# Side-chain swaps in a minibinder for an AMP-activated protein kinase gamma subunit

The starting design was a 66-residue, two-helix minibinder modelled against the non-catalytic gamma 3b subunit of AMP-activated protein kinase from Euteleostomi.

Target sequence: MIPKPRFLQRRINEVAIGTFREIATVQESASVYDALTMFVERRVSALPVVDDKGKVVALYSRFDVINLAAQKNYNNLNMTMREAVSSRACCMEGVLKCYPHETLETVIDRIAKAEVHRLVLVDRDDVVRGIVSLSDLLQALVLTPAGIDALENTSE

Starting binder sequence: DLIELFNLAKEAEKLEKEIIYLLIAAKYYKYFSPKEKKEFYKKMSSLARKYLKVDDKIQDKLKELQ

In silico complex, binder last:
């Protein structure tokens, strides 16, 4: 077996990437303006769109709201999330999920294979538990002292 | 303006792709030479800081849409 950095073998629920505590989501019935407010206030790059049980149904990104605003029809900001997700002209990113027991390596590989930007962390009932963003992982690796050690340790 | 915001958002997406490739390459960090390890860490640091700056600019301009 080729030795790999140990952090790649860590389970998602064991690492401090993404958010598990103050999960920013929006309801299907929320407006695009509500999502914009959440992007500004929570400083997140994407929001899981959820149903009334908290189950993920879509993912709406800062790029999506910026692209919609660039159409110069501000009535678009009154659309519901459901409508906005359905009307995206360049909707390439479906809702790809990950689960707490999966390793970081598996998640990175899934993101790369699917050519998406992030995965939604869900439990077995598809209820949102967080978002896994590789930019957050990179920042944790290089902006904290513990990050350098994570690269040197291997799973042998 | 909206043009600048759109360009910043595109740049953020480009940087996210670069991050993915770096993290895939990190699987093989143990096999890097000492010089390659130093260069790899510098590249990770530079990319992380560049992404953070672009992200901050996006957030600042996003408030202007409200």
């Amino acid at each position: 077996m080729i030795p790999k950095p140990r952090f790649l073998q860590r389970r998602i629920n064991e690492v401090a990437i993404g958010t598990f505590r103050e999960i920013a989501t929006v309801q299907e019935s929320a407006s695009v303006y509500d999502a914009l407010t959440m992007f500004v206030e929570r400083r997140v790059s994407a929001l899981p769109v959820v149903d009334d049980k908290g189950k993920v149904v879509a993912l709406y990104s800062r790029f999506d709201v910026i692209n919609l605003a660039a159409q110069k029809n501000y009535n678009n900001l009154n659309m519901t999330m459901r409508e906005a997700v359905s009307s995206r002209a360049c909707c390439m990113e479906g809702v790809l999920k990950c689960y707490p027991h999966e390793t970081l390596e598996t998640v990175i590989d899934r993101i790369a294979k699917a050519e998406v930007h992030r995965l939604v962390l869900v439990d077995r009932d598809d209820v949102v538990r967080g978002i896994v963003s590789l930019s957050d992982l990179l920042q944790a690796l290089v902006l904290t002292p513990a990050g350098i050690d994570a690269l040197e340790n291997t799973s042998e | 303006d909206l043009i600048e915001l759109f360009n910043l958002a595109k740049e953020a997406e480009k940087l996210e792709k670069e991050i993915i490739y770096l993290l895939i390459a990190a699987k093989y960090y143990k096999y890097f030479s000492p010089k390659e390890k130093k260069e790899f860490y510098k590249k990770m640091s530079s990319l992380a800081r560049k992404y953070l700056k672009v992200d901050d600019k996006i957030q600042d301009k996003l408030k202007e849409l409200q």

Binder helix 1 ran from target Phe63 and Ile66, past His117, to a hydrophobic surface around Ile108 and Leu134. Helix 2 returned across target Leu138 toward Arg43, Arg62 and Leu36.

All structures, and all gains, losses and ties in binding, were computed rather than measured. Each variant was compared with the template, the best design up to that point. Swapped residues always belong to the binder.

## 1. p.Gln59Lys

Gln59 hydrogen-bonded to target Arg62 and the Phe39 backbone, and lay against Arg43. Lysine was predicted to diminish binding. It bonded to the target's Arg43 backbone instead and touched Val44, while helix 1 lost contact with target Phe63. A positive charge probably suited this arginine-flanked site less than a neutral amide.

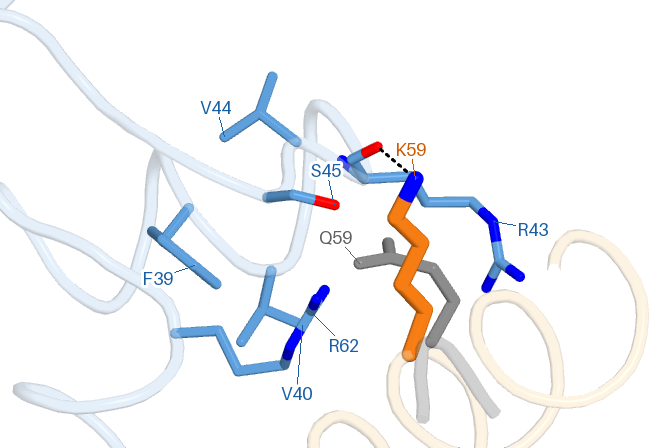
The p.Gln59Lys swap near target Phe39, Arg43 and Arg62, with the old side chain gray, the new one orange and target residues blue. Each close-up shows one of several predicted models, with close polar atoms joined by dashes; a bond that most other predictions lack is treated as absent in the text.

## 2. p.Leu23Trp + p.Ala48Thr

Leu23 nestled among target Ile108, Leu134 and Leu137, and Ala48 touched target Leu138. The pair was predicted to diminish binding sharply. No reliable binding arrangement emerged. Tryptophan may have overfilled the hydrophobic site, although threonine could also have contributed.

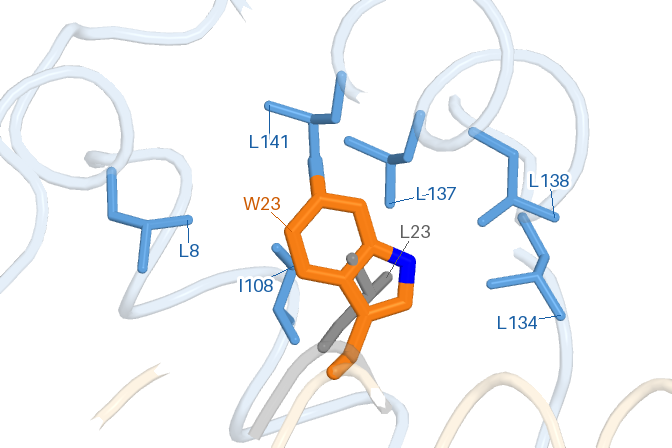
The p.Leu23Trp swap among target Ile108, Leu134 and Leu137.

## 3. p.Leu5Ile + p.Lys27Glu + p.Tyr31Phe

Leu5 touched target Ile66, and Tyr31 met target Ile2 and Pro3. Lys27 lay against target Leu8 and formed salt bridges with Glu105 and Asp109. Together, the swaps were predicted to diminish binding greatly. The binder could not be placed with confidence. Repulsion between Glu27 and the target's acidic residues was a plausible cause, but was not tested separately.

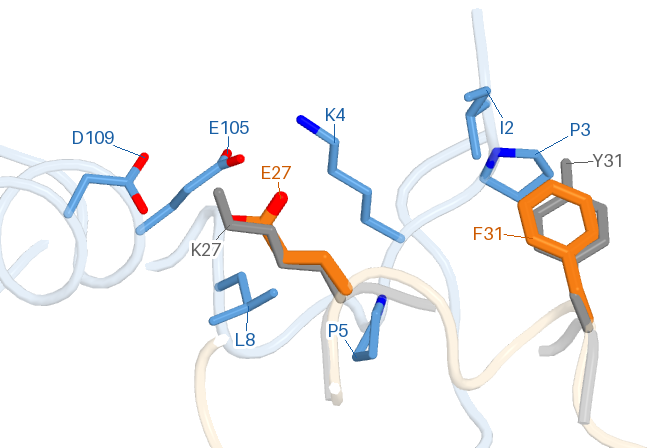
The p.Lys27Glu and p.Tyr31Phe swaps, laid onto the template's pose, near target Ile2, Pro3, Glu105 and Asp109.

## 4. p.Lys30Phe

Lys30 rested on target Thr154. With phenylalanine, predicted binding was essentially unchanged, and the template was retained. The ring met target Pro5 and Glu152, while binder Glu16 lost its salt bridge to target Arg118. Gains and losses may have cancelled.

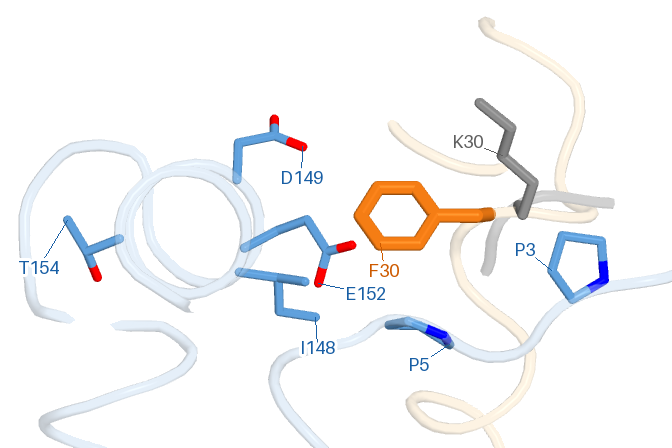
The p.Lys30Phe swap near target Pro5, Glu152 and Thr154.

## 5. p.Ile20Met + p.Tyr29Phe + p.Met44Arg

Ile20 contacted target Ile111, Ala112 and Leu134. Tyr29 touched target Leu151 and hydrogen-bonded to Glu152, while Met44 lay on target Leu138, Val142 and Leu151. This combination was predicted to boost binding and became the template.

Met20 kept target Ala112 and Leu134, and Phe29 only grazed target Asp149. Arg44 lay along target Leu141 and Val142 and hydrogen-bonded to the Leu141 backbone. Arginine can both pack with its stalk and bond with its tip, which may have helped, though no swap could be credited alone.

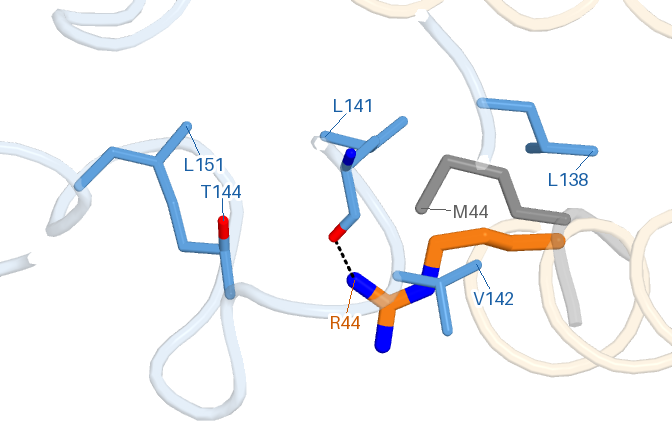
The p.Met44Arg swap beside target Leu138, Leu141 and Val142.

## 6. p.Leu23Ala + p.Tyr28Val

In the new template, Leu23 contacted target Ile108 and Leu137, and Tyr28 touched target Ile2. Shrinking both was predicted to diminish binding severely. The modelled placement was again unreliable. Alanine probably left a hydrophobic gap. Together with variant 2, this suggested that position 23 needed a medium-sized side chain, although both tests included another swap.

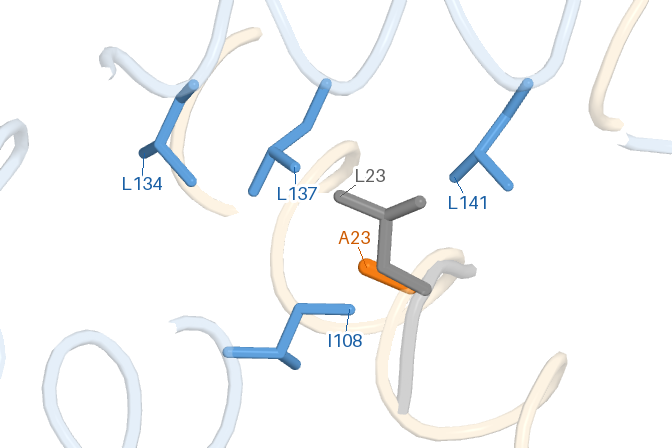
The p.Leu23Ala swap facing target Ile108, Leu134 and Leu137.

## 7. p.Leu5Ile + p.Phe6Tyr + p.Asp55Glu

Leu5 touched target Ile66, Phe6 covered target Phe63 and Ile66, and Asp55 paired with target Arg43 and Arg62. These chemically conservative swaps were predicted to diminish binding substantially. Ile5 kept its partner, but Tyr6 retained only Phe63 and Glu55 only Arg62. Binder contacts with target Ala69 and Ile2 also disappeared. Small changes in shape may have unsettled the fit along the helices.

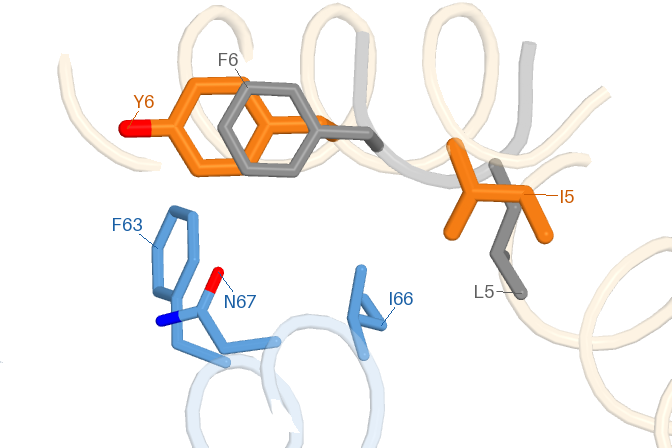
The p.Phe6Tyr and p.Leu5Ile swaps near target Phe63, Ile66 and Asn67.

## 8. p.Lys30Asn + p.Ser46Asn

Lys30 now rested on target Pro3, while Ser46 had no lasting target contact. The two asparagines were predicted to boost binding, and both were carried forward. Asn30 touched target Ile2 and hydrogen-bonded to the Pro3 backbone, and binder Tyr31 gained a bond to the target's Ile2 backbone. Asn46 stayed clear of the target. Securing the target's N-terminal loop was a likely explanation, though an indirect effect of Asn46 remained possible.

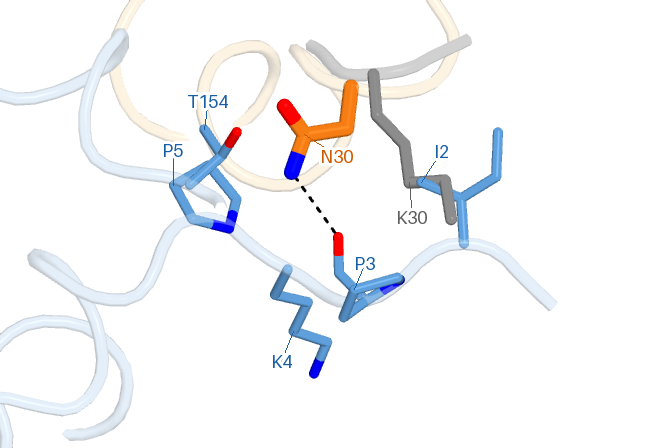
The p.Lys30Asn swap beside target Ile2, Pro3 and Pro5.

## 9. p.Phe29Arg + p.Tyr31Val + p.Tyr41His

Phe29 lay on target Leu151, Tyr31 packed against and hydrogen-bonded to target Ile2, and Tyr41 brushed target Asp149, Leu151 and Glu152. Replacing all three was predicted to diminish binding markedly.

Arg29 met target Phe7 and formed a salt bridge with Asp149, while His41 touched target Pro145 and also bonded to Asp149. Val31 kept its packing but could not supply tyrosine's hydrogen bond, and binder Leu23 lost target Ile108. The new polar contacts apparently did not make up for the lost packing and backbone bond.

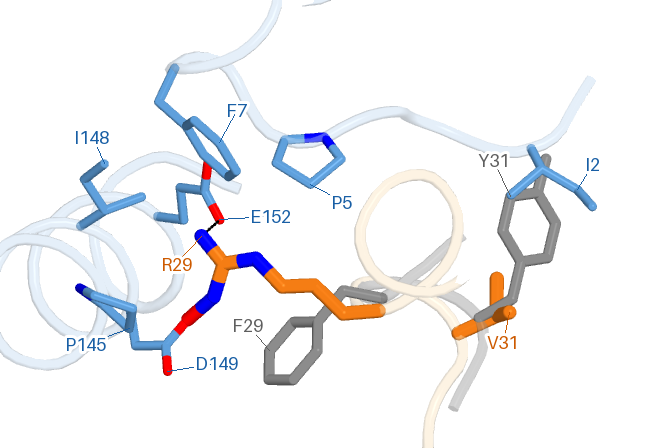
The p.Phe29Arg and p.Tyr31Val swaps near target Ile2, Phe7 and Asp149.

## 10. p.Phe40His + p.Leu47Thr

Phe40 sat against target Leu151, and Leu47 skimmed target Leu138. The variant was predicted to diminish binding. Thr47 touched Leu138, but His40 had no stable target partner, and binder Arg44 lost its bond to target Leu141 and its packing against Val142. The more polar side chains may have loosened this stretch of helix 2.

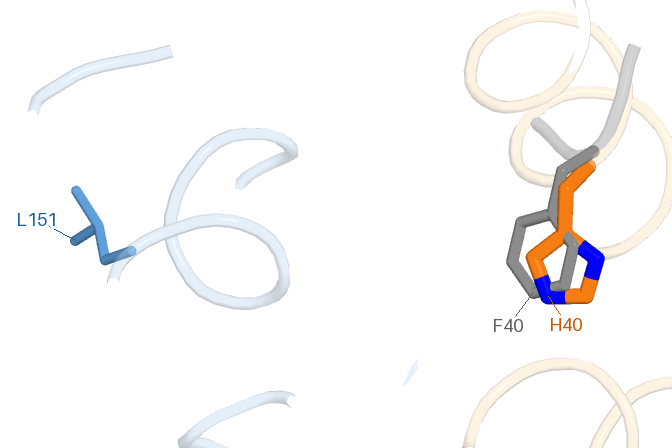
The p.Phe40His swap near target Leu151.

## 11. p.Lys17Glu + p.Leu47Thr

Lys17 made no persistent target contact, and Leu47 lay at the edge of target Leu138. Here the swaps were predicted to diminish binding. Glu17 just reached target His117, and Thr47 had no regular partner. These small contact changes did not explain the outcome.

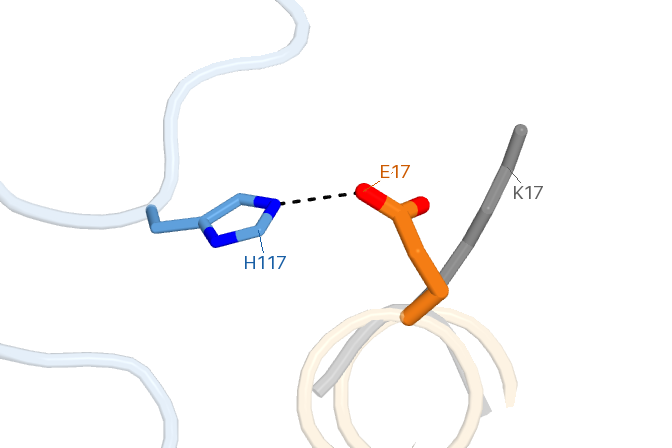
The p.Lys17Glu swap near target His117.

## 12. p.Asn30Gly + p.Asp56Ser + p.Ile58Lys

Asn30 held target Ile2 and the Pro3 backbone, Asp56 formed a salt bridge with target Arg43, and Ile58 leaned on target Arg62. The set was predicted to diminish binding steeply. Gly30 and Ser56 lost those contacts, binder Tyr31 lost its bond to target Ile2, and Lys58 brought a like charge close to Arg62. Weaker loop attachment and poorer charge matching could both have contributed.

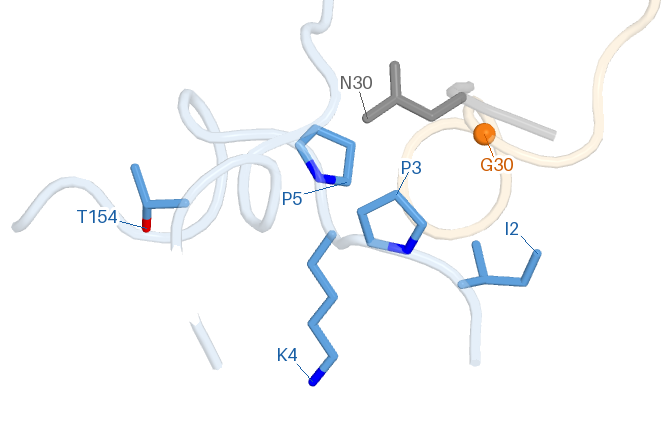
The p.Asn30Gly swap beside target Ile2, Pro3 and Pro5.

## 13. p.Lys27Asn + p.Leu62Tyr

Lys27 touched target Leu8 and Glu105 and paired with Asp109. Binder Leu62 sat among target Leu36, Val40, Arg62 and Ile66. The swaps were predicted to diminish binding by a wide margin.

Asn27 kept Leu8 and hydrogen-bonded to target Lys4, but lacked the salt bridge. Tyr62 added target Phe39 and a bond to the Arg62 backbone, while binder Gln59 lost its bond to that arginine. The missing charge, as suspected in variant 3, or crowding by tyrosine may have outweighed the added contacts.

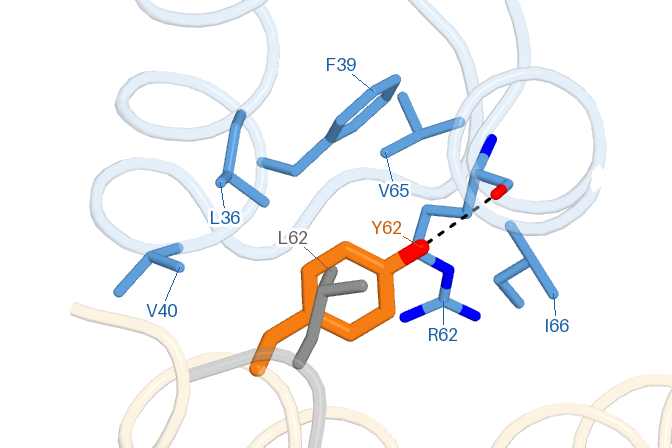
The p.Leu62Tyr swap among target Leu36, Phe39, Val40, Arg62 and Ile66.

## 14. p.Glu13Arg

Glu13 lay against target Phe63 and His117. Reversing its charge was predicted to diminish binding. Arg13 kept both partners and added a hydrogen bond to His117, but binder Lys10 lost Phe63. The target's nearby arginines may have made a positive charge unfavorable.

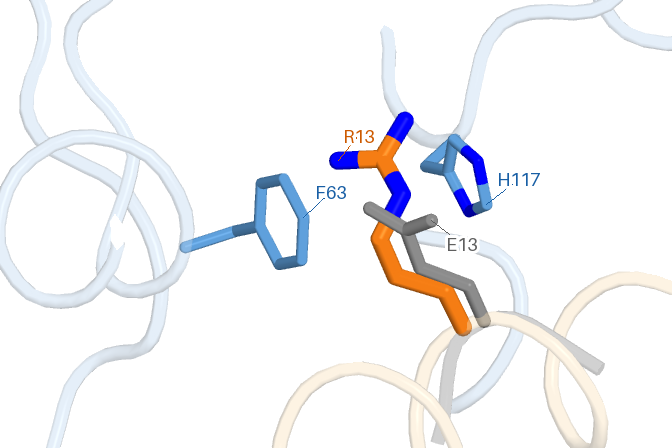
The p.Glu13Arg swap beside target Phe63 and His117.

## 15. p.Glu16Val + p.Tyr31Phe + p.Tyr51Trp

Glu16 hydrogen-bonded to target His117 and paired with Arg118. Tyr31 bonded to the target's Ile2 backbone, and Tyr51 rested on target Ser135. This more hydrophobic set was predicted to diminish binding. Val16 touched target His117 and Leu134, and both new rings kept their packing partners. The polar bonds from positions 16 and 31 were gone, however, which probably accounted for the decline.

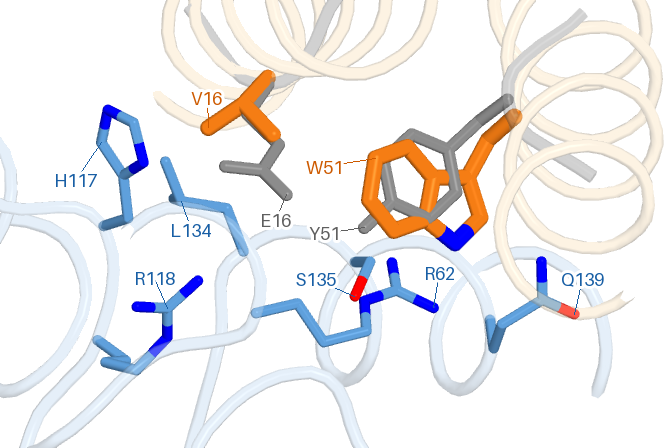
The p.Glu16Val and p.Tyr51Trp swaps near target His117, Arg118, Leu134 and Ser135.

## 16. p.Ala26Val

Ala26 made only glancing contact with target Pro5, Leu8 and Leu151. Valine was predicted to boost binding, giving a new template. It packed against target Leu8 and Leu141, while binder Lys27 gave up Leu8. The added methyl groups probably filled hydrophobic space that alanine had left open.

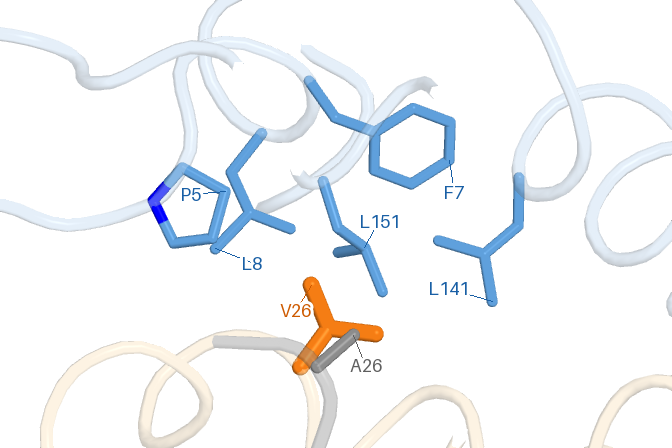
The p.Ala26Val swap among target Pro5, Leu8, Leu141 and Leu151.

## 17. p.Leu47Thr

Leu47 still only brushed target Leu138. On its own, threonine was predicted to diminish binding. Its contact was equally faint, but binder Phe40 lost target Leu151, and binder Tyr41 and Arg44 lost target Asp149. Threonine's lower helix propensity may have disturbed helix 2, and could also have contributed in variants 10 and 11.

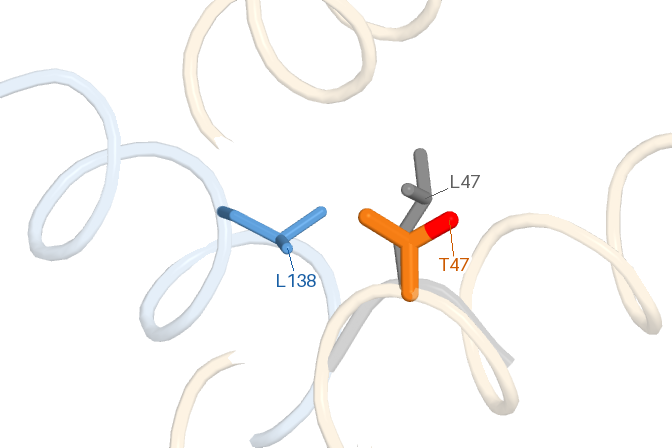
The p.Leu47Thr swap near target Leu138.

## 18. p.Ala48Leu

Ala48 scarcely reached target Leu138. Leucine left predicted binding about level and was not adopted. It contacted target Leu138, Gln139 and Val142, while binder Asp55 lost its salt bridge to target Arg43. The site appeared to accept extra bulk without a net benefit.

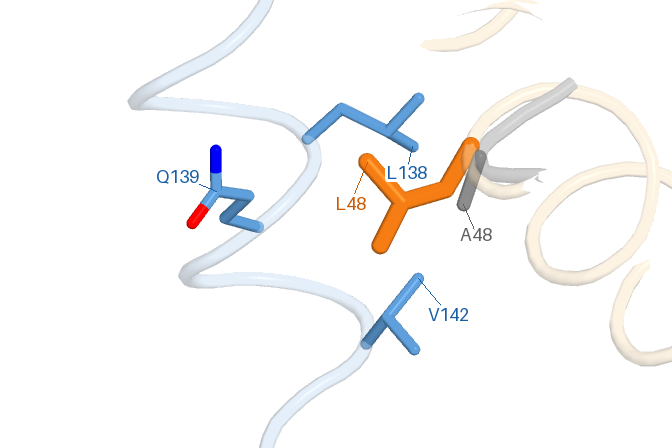
The p.Ala48Leu swap facing target Leu138, Gln139 and Val142.

## 19. p.Ser45Ile

Ser45 had no consistent target partner. Isoleucine was predicted to have little effect on binding, so the template stood. It only grazed target Val142, probably too lightly to help. Binder Tyr41 and Arg44 again lost target Asp149, suggesting that those losses alone did not explain variant 17.

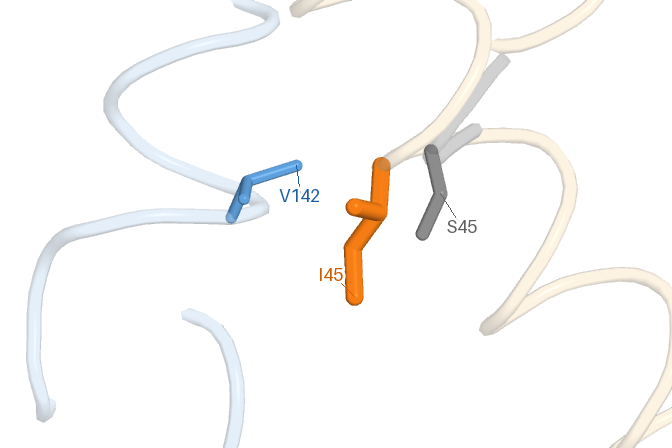
The p.Ser45Ile swap near target Val142.

## The resulting design

The best design was variant 16, carrying p.Ile20Met + p.Ala26Val + p.Tyr29Phe + p.Lys30Asn + p.Met44Arg + p.Ser46Asn. Together, these swaps were predicted to boost binding greatly over the starting design, and the interface was modelled with confidence.

Final binder sequence: DLIELFNLAKEAEKLEKEIMYLLIAVKYFNYFSPKEKKEFYKKRSNLARKYLKVDDKIQDKLKELQ

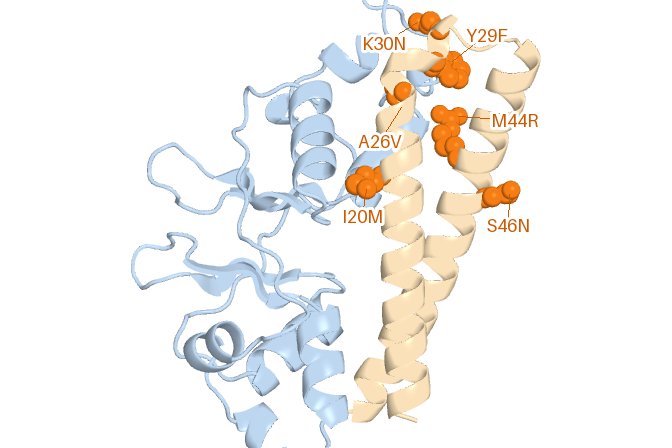
The final complex, with the target pale blue, the binder pale orange and side chains that differ from the start shown as orange spheres.

## What the predictions favored

The predictions favored a hydrophobic center of moderately sized side chains: binder Met20, Leu23 and Val26 against target Leu134, Ile108, Leu137, Leu8 and Leu141. Binder Phe29 and Phe40 covered target Leu151, while binder Phe6 and Leu62 flanked target Ile66. Of the retained swaps, only valine at position 26 was tested alone.

Around this center, they favored backbone hydrogen bonds, from binder Asn30 and Tyr31 toward the target's N-terminal loop, Arg44 to target Leu141, and Gln59 to target Phe39. They also favored matched charges, with binder Lys27 facing target Asp109, and binder Glu16, Asp55 and Asp56 facing target Arg118, Arg62 and Arg43.

Single swaps argued against positive charge at binder positions 13 and 59 and against threonine at 47. Combined swaps suggested, less firmly, avoiding very large or small residues at 23, loss of charge at 16 or 27, and loss of the hydroxyl at 31. Added hydrophobic bulk at 30, 45 or 48 brought no clear predicted gain.